Refining a minibinder against a bacterial hydrogenase expression/formation protein

The starting design was a helical minibinder of 81 residues, modelled against a bacterial hydrogenase expression/formation protein. The structures and outcomes described here are computed predictions, not measurements, and real binding may differ.

Target sequence: MFSPLMQQIITREGLPVLSAETLDGFAQDAGDMVLMVGGDWKRHVEVNDLAVILPELLKAAGGQLTGAVLDRASEREIQTRFRFNRYPVLIFLRDGQYLGRIQKVLDWADYIAEINAILARAPSDPPPYEFPDGCAPAQTAN

Starting design: QSRREYLFSRGLIKLVAEIFLDHLKRENIDISDEEELRRLAREFLEDRLPELAGNPEEREGVEELIDEMVEEAREYYRRRR

Predicted structure:
């Protein structure tokens, strides 16, 4: 379940809500896109911050990025696939292939600079999923 | 846990103030008058964040946000005059 604020923003902006099953088809046709993976908004207050600024990030990109939000049920599968360990996260894709991610809330100018840097990259595999000895990723996903 | 988690995050207030200033710069708006900036900030929130600007339960938080938006813009434009 999305936060009330995030749901209202998704509805107002007409942001696509994707599942693990629909992501590949969507991403392959989208060119450059950003996928917001929010996590549990009751545990991660930054989810609302990111939801507020996501439409503004898309506007600042001038139509170069397609935005979408991942449904809550797909988060564990997508975490495993893209090997991130914090929520909320922005995942950047080009034609369905990984470009980069932003795992923390930044100042506005830093968002612009980081997005430009990510979009200048070639597609690659996501970074290795790093585990402390004996720890499970589920704790970092929460 | 704050009772105003959706609006009063220090990170969110700072981000919205920076986005507002960026908007003014892109529109070539060069205004340092506090009352005019306050009107523009309120109009900006009503346009870009109606979910917050029009919510009576968030009224105090919205006014705090507008104060920060205006203060940051006034600081920028005053420095340039």
């Amino acid at each position: 379940m999305f936060s009330p604020l995030m749901q209202q923003i998704i509805t107002r902006e007409g942001l696509p809500v994707l599942s693990a099953e629909t992501l590949d088809g969507f991403a392959q046709d989208a060119g450059d896109m950003v996928l917001m993976v929010g996590g549990d908004w009751k545990r991660h207050v930054e989810v609302n911050d990111l939801a507020v600024i996501l439409p503004e990030l898309l506007k600042a990109a001038g139509g170069q990025l397609t935005g979408a939000v991942l449904d809550r049920a797909s988060e564990r599968e997508i975490q495993t696939r893209f090997r991130f360990n914090r929520y909320p996260v922005l995942i950047f894709l080009r034609d369905g292939q990984y470009l980069g991610r932003i795992q923390k809330v930044l100042d506005w100018a830093d968002y612009i600079a980081e997005i430009n840097a990510i979009l200048a990259r070639a597609p690659s595999d996501p970074p290795p999923y790093e585990f402390p000895d004996g720890c499970a990723p589920a704790q970092t996903a929460n | 846990q704050s009772r105003r988690e959706y609006l009063f995050s220090r990170g969110l207030i700072k981000l919205v103030a920076e986005i507002f200033l960026d908007h003014l710069k892109r529109e070539n708006i060069d205004i340092s008058d506090e009352e005019e900036l306050r009107r523009l900030a309120r109009e900006f929130l009503e346009d870009r964040l109606p979910e917050l600007a029009g919510n009576p339960e968030e009224r105090e938080g919205v006014e705090e946000l507008i104060d920060e938006m205006v203060e940051e813009a006034r600081e920028y434009y005053r420095r340039r005059r």

The binder's first helix laid Leu12, Leu15 and Ile19 across a largely hydrophobic target surface that included Val52, Ile53, Trp108 and Tyr111. Around it, binder Ser9 hydrogen-bonded to target Asp49, while binder Lys14 and Arg48 formed salt bridges with target Asp107 and Glu56, respectively. From the binder's third helix, Pro50, Glu51 and Leu52 met the target helix bearing Leu5, Gln8 and Arg12.

Round 1 introduced Leu49Phe in the loop before the binder's third helix, and the variant was predicted to bind more tightly. The leucine had touched only target Val52, whereas the phenylalanine also reached Glu56, so the larger ring probably covered this surface better. Nearby, binder Glu51 gained target Ile9, binder Leu52 traded target Leu5 for Val52, and binder Arg48 lost a backbone hydrogen bond to target Arg12. This variant became the working design.

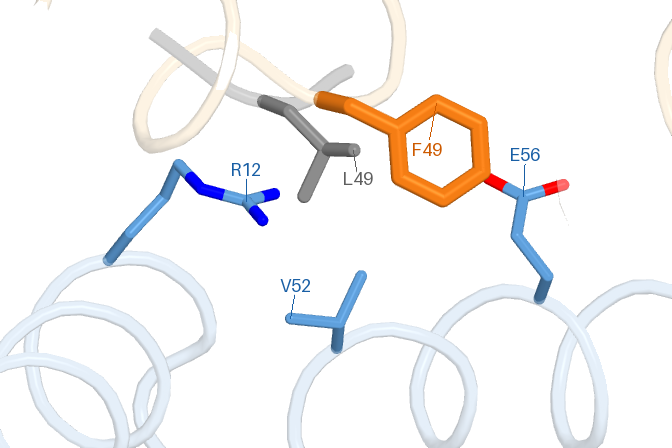
Leu49Phe, with the old side chain in gray, the new one in orange, and target Arg12, Val52 and Glu56 in blue. The close-ups each come from a single predicted structure, whose polar contacts are dashed; a bond that most other predictions lack is treated as absent in the text.

In round 2, Glu18Gly in the first helix left predicted binding about the same. The glutamate had rested against target Trp108 and hydrogen-bonded to its backbone, while glycine only grazed it. Relief of the repulsion between the glutamate and target Asp107 may have offset that loss. The mutation was not kept.

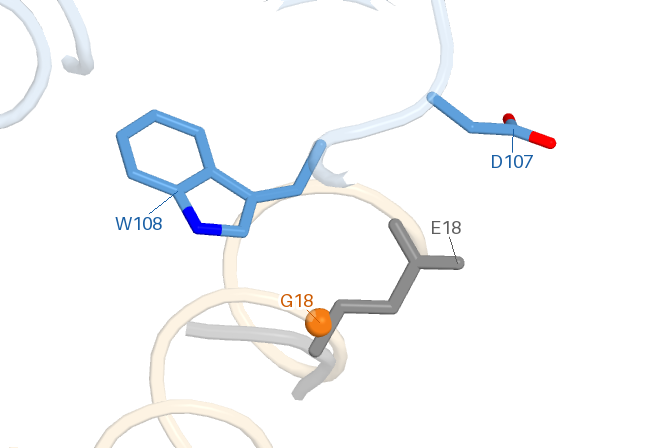
Glu18Gly beside target Asp107 and Trp108.

Round 3 combined Ser9Arg, Ile19Trp and Pro50Gln, and greatly underperformed the working design in silico. Binder Ser9 had bonded to target Asp49, Ile19 had lain against target Glu56 and Trp108, and Pro50 against target Arg12. The variant could not be placed reliably and was discarded. Tryptophan may have been too bulky, but its effect could not be separated from the others.

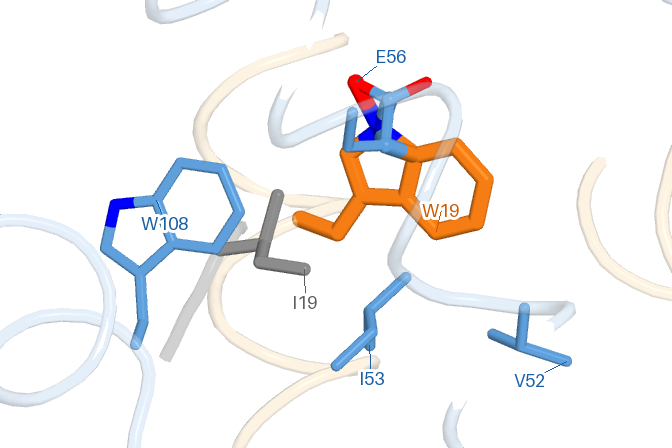
Ile19Trp among target Val52, Ile53, Glu56 and Trp108.

With Phe49Lys, Pro50Phe and Leu52Val, the round 4 variant was predicted to bind far more weakly. No dependable binding arrangement emerged. Binder Phe49 and Leu52 had both covered target Val52, and a charged lysine and a shorter valine would plausibly do so less well. Replacing the proline could also have disturbed the start of the third helix.

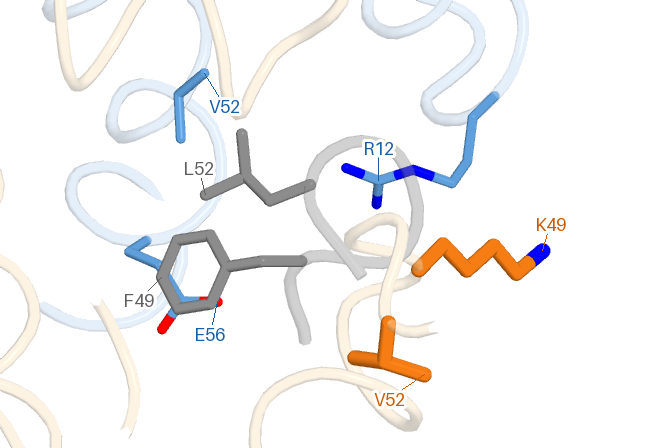
Phe49Lys and Leu52Val, overlaid on the earlier design's pose, near target Arg12, Val52 and Glu56.

Round 5 made the single mutation Leu15Val, and predicted binding was much weaker. From the first helix, the leucine had contacted target Ile53, Asp107, Trp108 and Tyr111. Valine retained only Ile53, and a renewed contact between binder Leu52 and target Leu5 did not compensate. Valine is also hydrophobic but is a carbon shorter, which suggests that this site depends on the reach of the side chain.

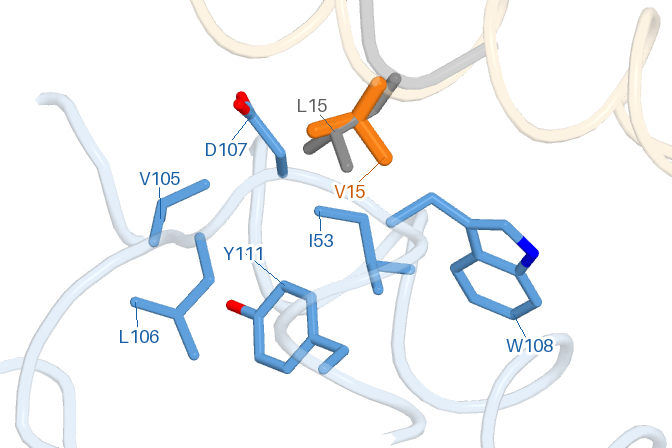
Leu15Val facing target Ile53, Asp107, Trp108 and Tyr111.

Glu18Ser, Ile19Lys and Arg48Met followed in round 6 and underperformed by a wide margin in silico. The binder's position became uncertain. Methionine could not preserve the salt bridge from binder Arg48 to target Glu56, and lysine put a charge where Ile19 had met target Trp108. Since position 18 had tolerated glycine, these two were the likelier causes, though neither was tested alone.

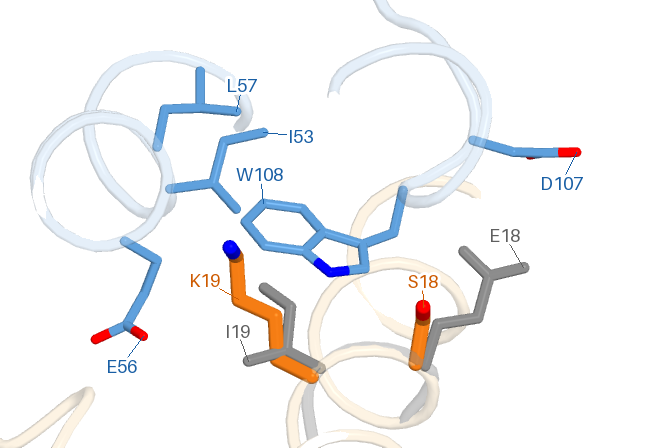
Ile19Lys and Glu18Ser, superimposed on the earlier design's pose, with target Ile53, Glu56, Asp107 and Trp108.

Round 7 tested Arg48Lys in the second helix, giving a variant predicted to bind more weakly. The lysine touched target Glu56 but made no salt bridge, and it remained near the like charge of target Lys59. Arginine's longer side chain and broad guanidinium group apparently allowed an ion pair that positive charge alone did not secure. The working design kept its arginine.

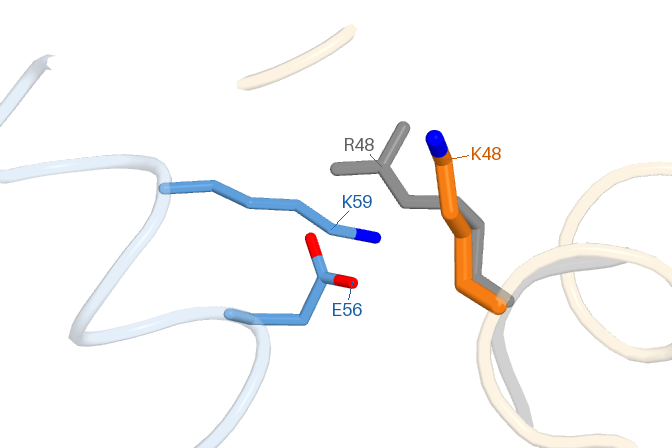
Arg48Lys next to target Glu56 and Lys59.

Phe8Ile, in the loop before the first helix, made no appreciable difference in silico in round 8. Neither side chain held a lasting contact with the target, consistent with a position that contributed little. Binder Tyr6 picked up a contact with target Leu5 to no evident benefit, and the mutation was set aside.

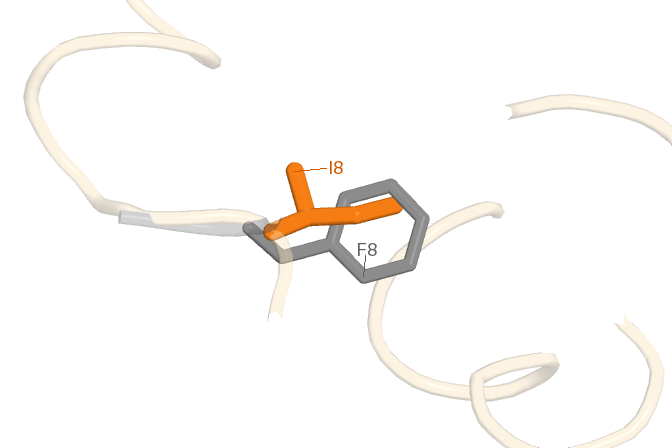
Phe8Ile, with no target residue near enough to be drawn.

Round 9 brought together Leu15Val, Ile19Phe and Glu51Asp, and the result was predicted to bind much more weakly. It had no well-defined position on the target. Leu15Val had been very costly alone and might account for the whole decline. Little could therefore be learned about the bulkier residue at 19, or about shortening binder Glu51, which had formed a salt bridge with target Arg12.

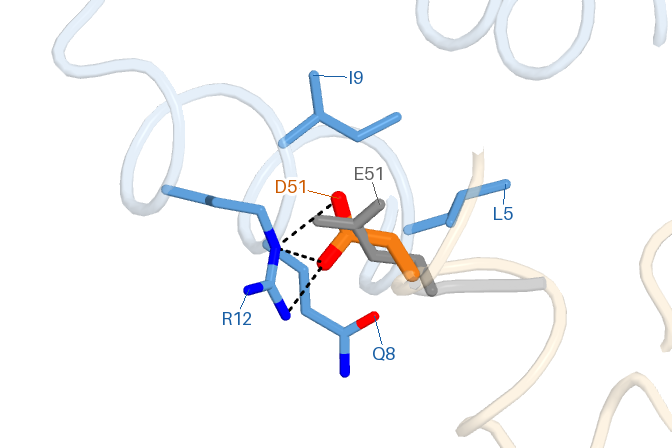
Glu51Asp alongside target Leu5, Gln8, Ile9 and Arg12.

In round 10, Leu15Lys, Ile19Gln and Glu51Lys underperformed severely in silico. The modelled complex was too uncertain to show new contacts. Charged or polar groups had replaced two hydrophobic side chains at target Trp108, and a positive charge had replaced the acidic partner of target Arg12. Any of these mismatches could have contributed.

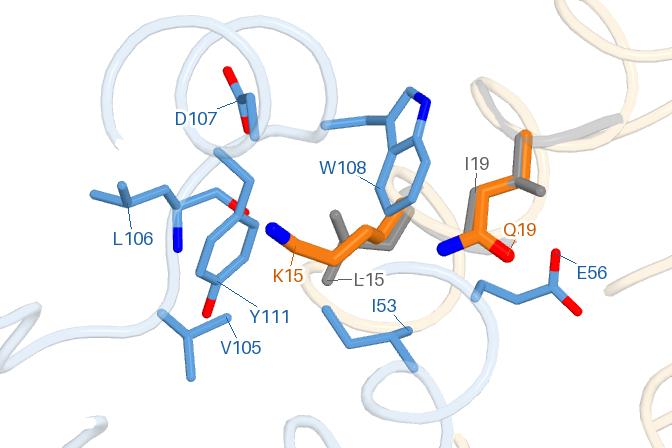
Leu15Lys and Ile19Gln, placed on the earlier design's pose, with target Ile53, Glu56, Trp108 and Tyr111.

Round 11 put Leu12Pro into the first helix, which weakened predicted binding. The leucine had lain against target Asp49 and Val52, but proline reached only Asp49. The lost hydrophobic contact is one likely reason. Proline also lacks the backbone amide hydrogen used in helical hydrogen bonds, and it may have strained the local structure.

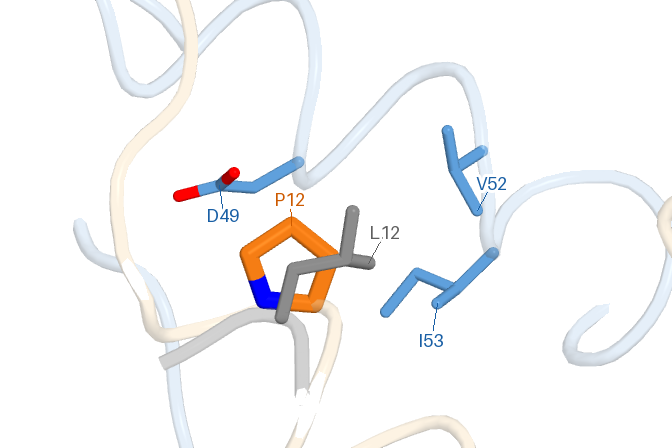
Leu12Pro near target Asp49, Val52 and Ile53.

The round 12 variant carried Leu12Ala, Glu51Gln and Leu52Lys and was predicted to bind far more weakly. No reliable placement was found. Both binder leucines had contacted target Val52, so shrinking one and charging the other probably left it poorly covered. Neutral glutamine also could not form a salt bridge with target Arg12. The share of each mutation remained unknown.

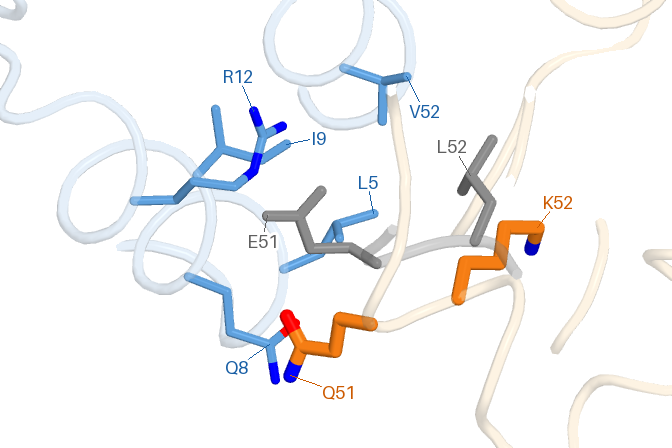
Glu51Gln and Leu52Lys, overlaid on the earlier design's pose, with target Leu5, Gln8, Ile9, Arg12 and Val52.

Round 13 tried Leu12Lys, Leu15Ile and Leu52Phe, which together greatly underperformed in silico. The lysine kept target Asp49 but exchanged Val52 for Val105, while binder Ile15 and Phe52 retained their predecessors' partners. Binder Glu51, though unchanged, lost its packing against target Gln8, Ile9 and Arg12, suggesting that the mutations had shifted how the third helix sat. The working design still carried only Leu49Phe.

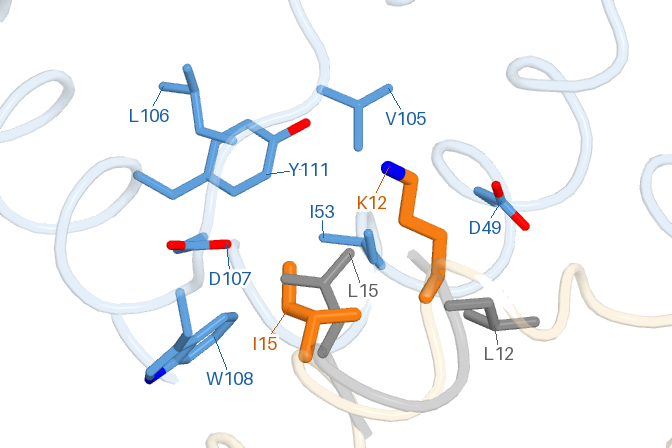
Leu15Ile and Leu12Lys with target Asp49, Ile53, Val105, Asp107, Trp108 and Tyr111.

Round 14 tried Gly11Arg, Gly54Asn and Gly61Leu, in the first, third and fourth helices, and the variant outperformed the working design in silico. None of the glycines had made a lasting target contact. Arg11 now lay against target Val105 and formed a salt bridge with Asp107, as binder Lys14 lost its own. Binder Glu5 also gained target Pro4, and binder Tyr6 touched target Leu5 and hydrogen-bonded to Gln8.

Binder Asn54 and Leu61 did not engage the target, though replacing flexible glycines may have steadied the helices. No single mutation could be credited, and all three entered the working design.

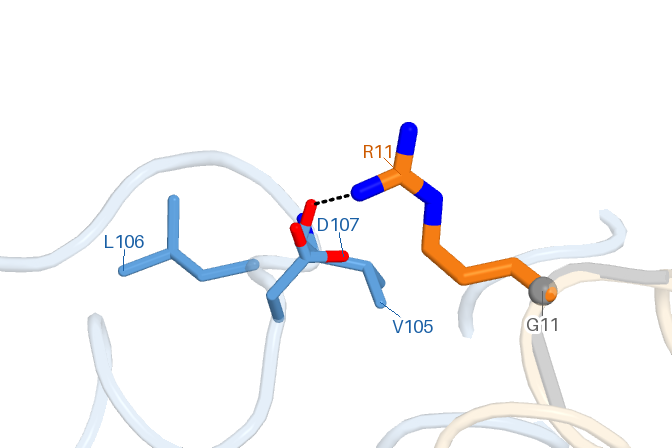
Gly11Arg beside target Val105, Leu106 and Asp107.

Round 15 repeated Phe8Ile on this new background, and predicted binding was essentially unchanged. The phenylalanine had only brushed target Val45, Asn48 and Asp49, and the isoleucine was similarly loose against Leu5, Val45 and Asp49. Binder Arg11 lost its salt bridge to target Asp107 without clear cost, which suggests that this bridge alone did not explain the previous gain. The mutation was not adopted.

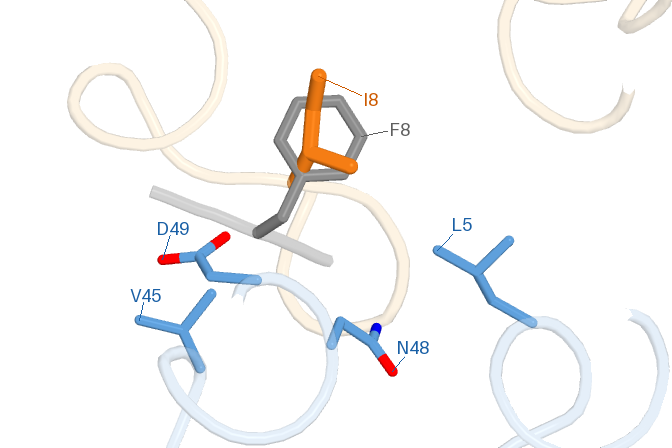
Phe8Ile near target Leu5, Val45, Asn48 and Asp49.

Tyr6Glu, Leu7Tyr and Glu51Ile gave a round 16 variant that was predicted to bind more weakly. In the binder's opening loop, position 6 lost its hold on target Leu5 and Gln8, position 7 lost a backbone hydrogen bond to target Asn48, and Glu5 left target Pro4. Binder Ile51 still lay against target Leu5, Gln8 and Ile9 but no longer engaged Arg12. The loosened loop, the missing salt bridge or both could have been responsible.

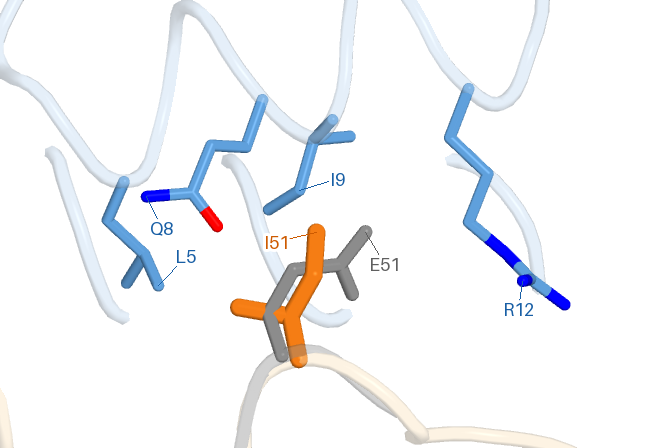
Glu51Ile facing target Leu5, Gln8, Ile9 and Arg12.

In round 17, Tyr6Arg, Ile19Leu and Glu51Ser heavily underperformed in silico. The variant could not be positioned with confidence. Serine lacks both the length and the charge with which binder Glu51 had engaged target Leu5, Gln8, Ile9 and Arg12. Removing the tyrosine ring from target Leu5, or changing the branching beside target Ile53 and Trp108, may have added to the loss.

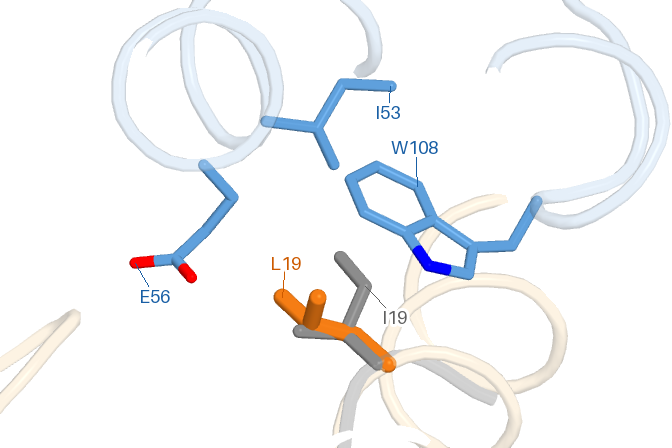
Ile19Leu, superimposed on the earlier design's pose, with target Ile53, Glu56 and Trp108.

The best design overall was that of round 14, carrying Gly11Arg, Leu49Phe, Gly54Asn and Gly61Leu. It was predicted to bind far more tightly than the starting design, and its interface was modelled with confidence.

Final design: QSRREYLFSRRLIKLVAEIFLDHLKRENIDISDEEELRRLAREFLEDRFPELANNPEERELVEELIDEMVEEAREYYRRRR

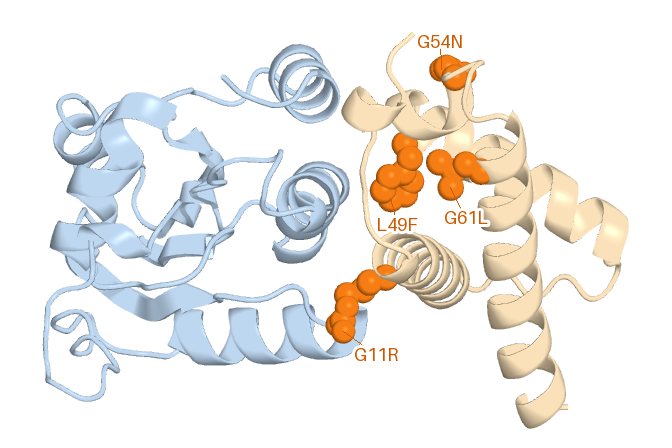
The final complex, with the target in pale blue, the binder in pale orange and the side chains that differ from the start as orange spheres.

Against this target, the predictions favor well-fitted hydrophobic side chains over target Val52, Ile53, Trp108 and Tyr111. The clearest evidence supports leucine at binder position 15, phenylalanine rather than leucine at 49, and leucine rather than proline at 12. Binder Ile19 and Leu52 complete this surface, although they were changed only in combinations. At its edges, the predictions favor arginine at 48 to pair with target Glu56 and, less certainly, glutamate at 51 for target Arg12 and tyrosine at 6 for target Leu5 and Gln8. Binder Arg11, Asn54 and Leu61 are favored as a set, while positions 8 and 18 tolerated the single mutations tried. The predictions argue against shortening or charging the central hydrophobic residues and against breaking the salt bridges to target Glu56 and Arg12. Even swaps as conservative as valine for Leu15 or lysine for Arg48 in the binder are expected to weaken binding.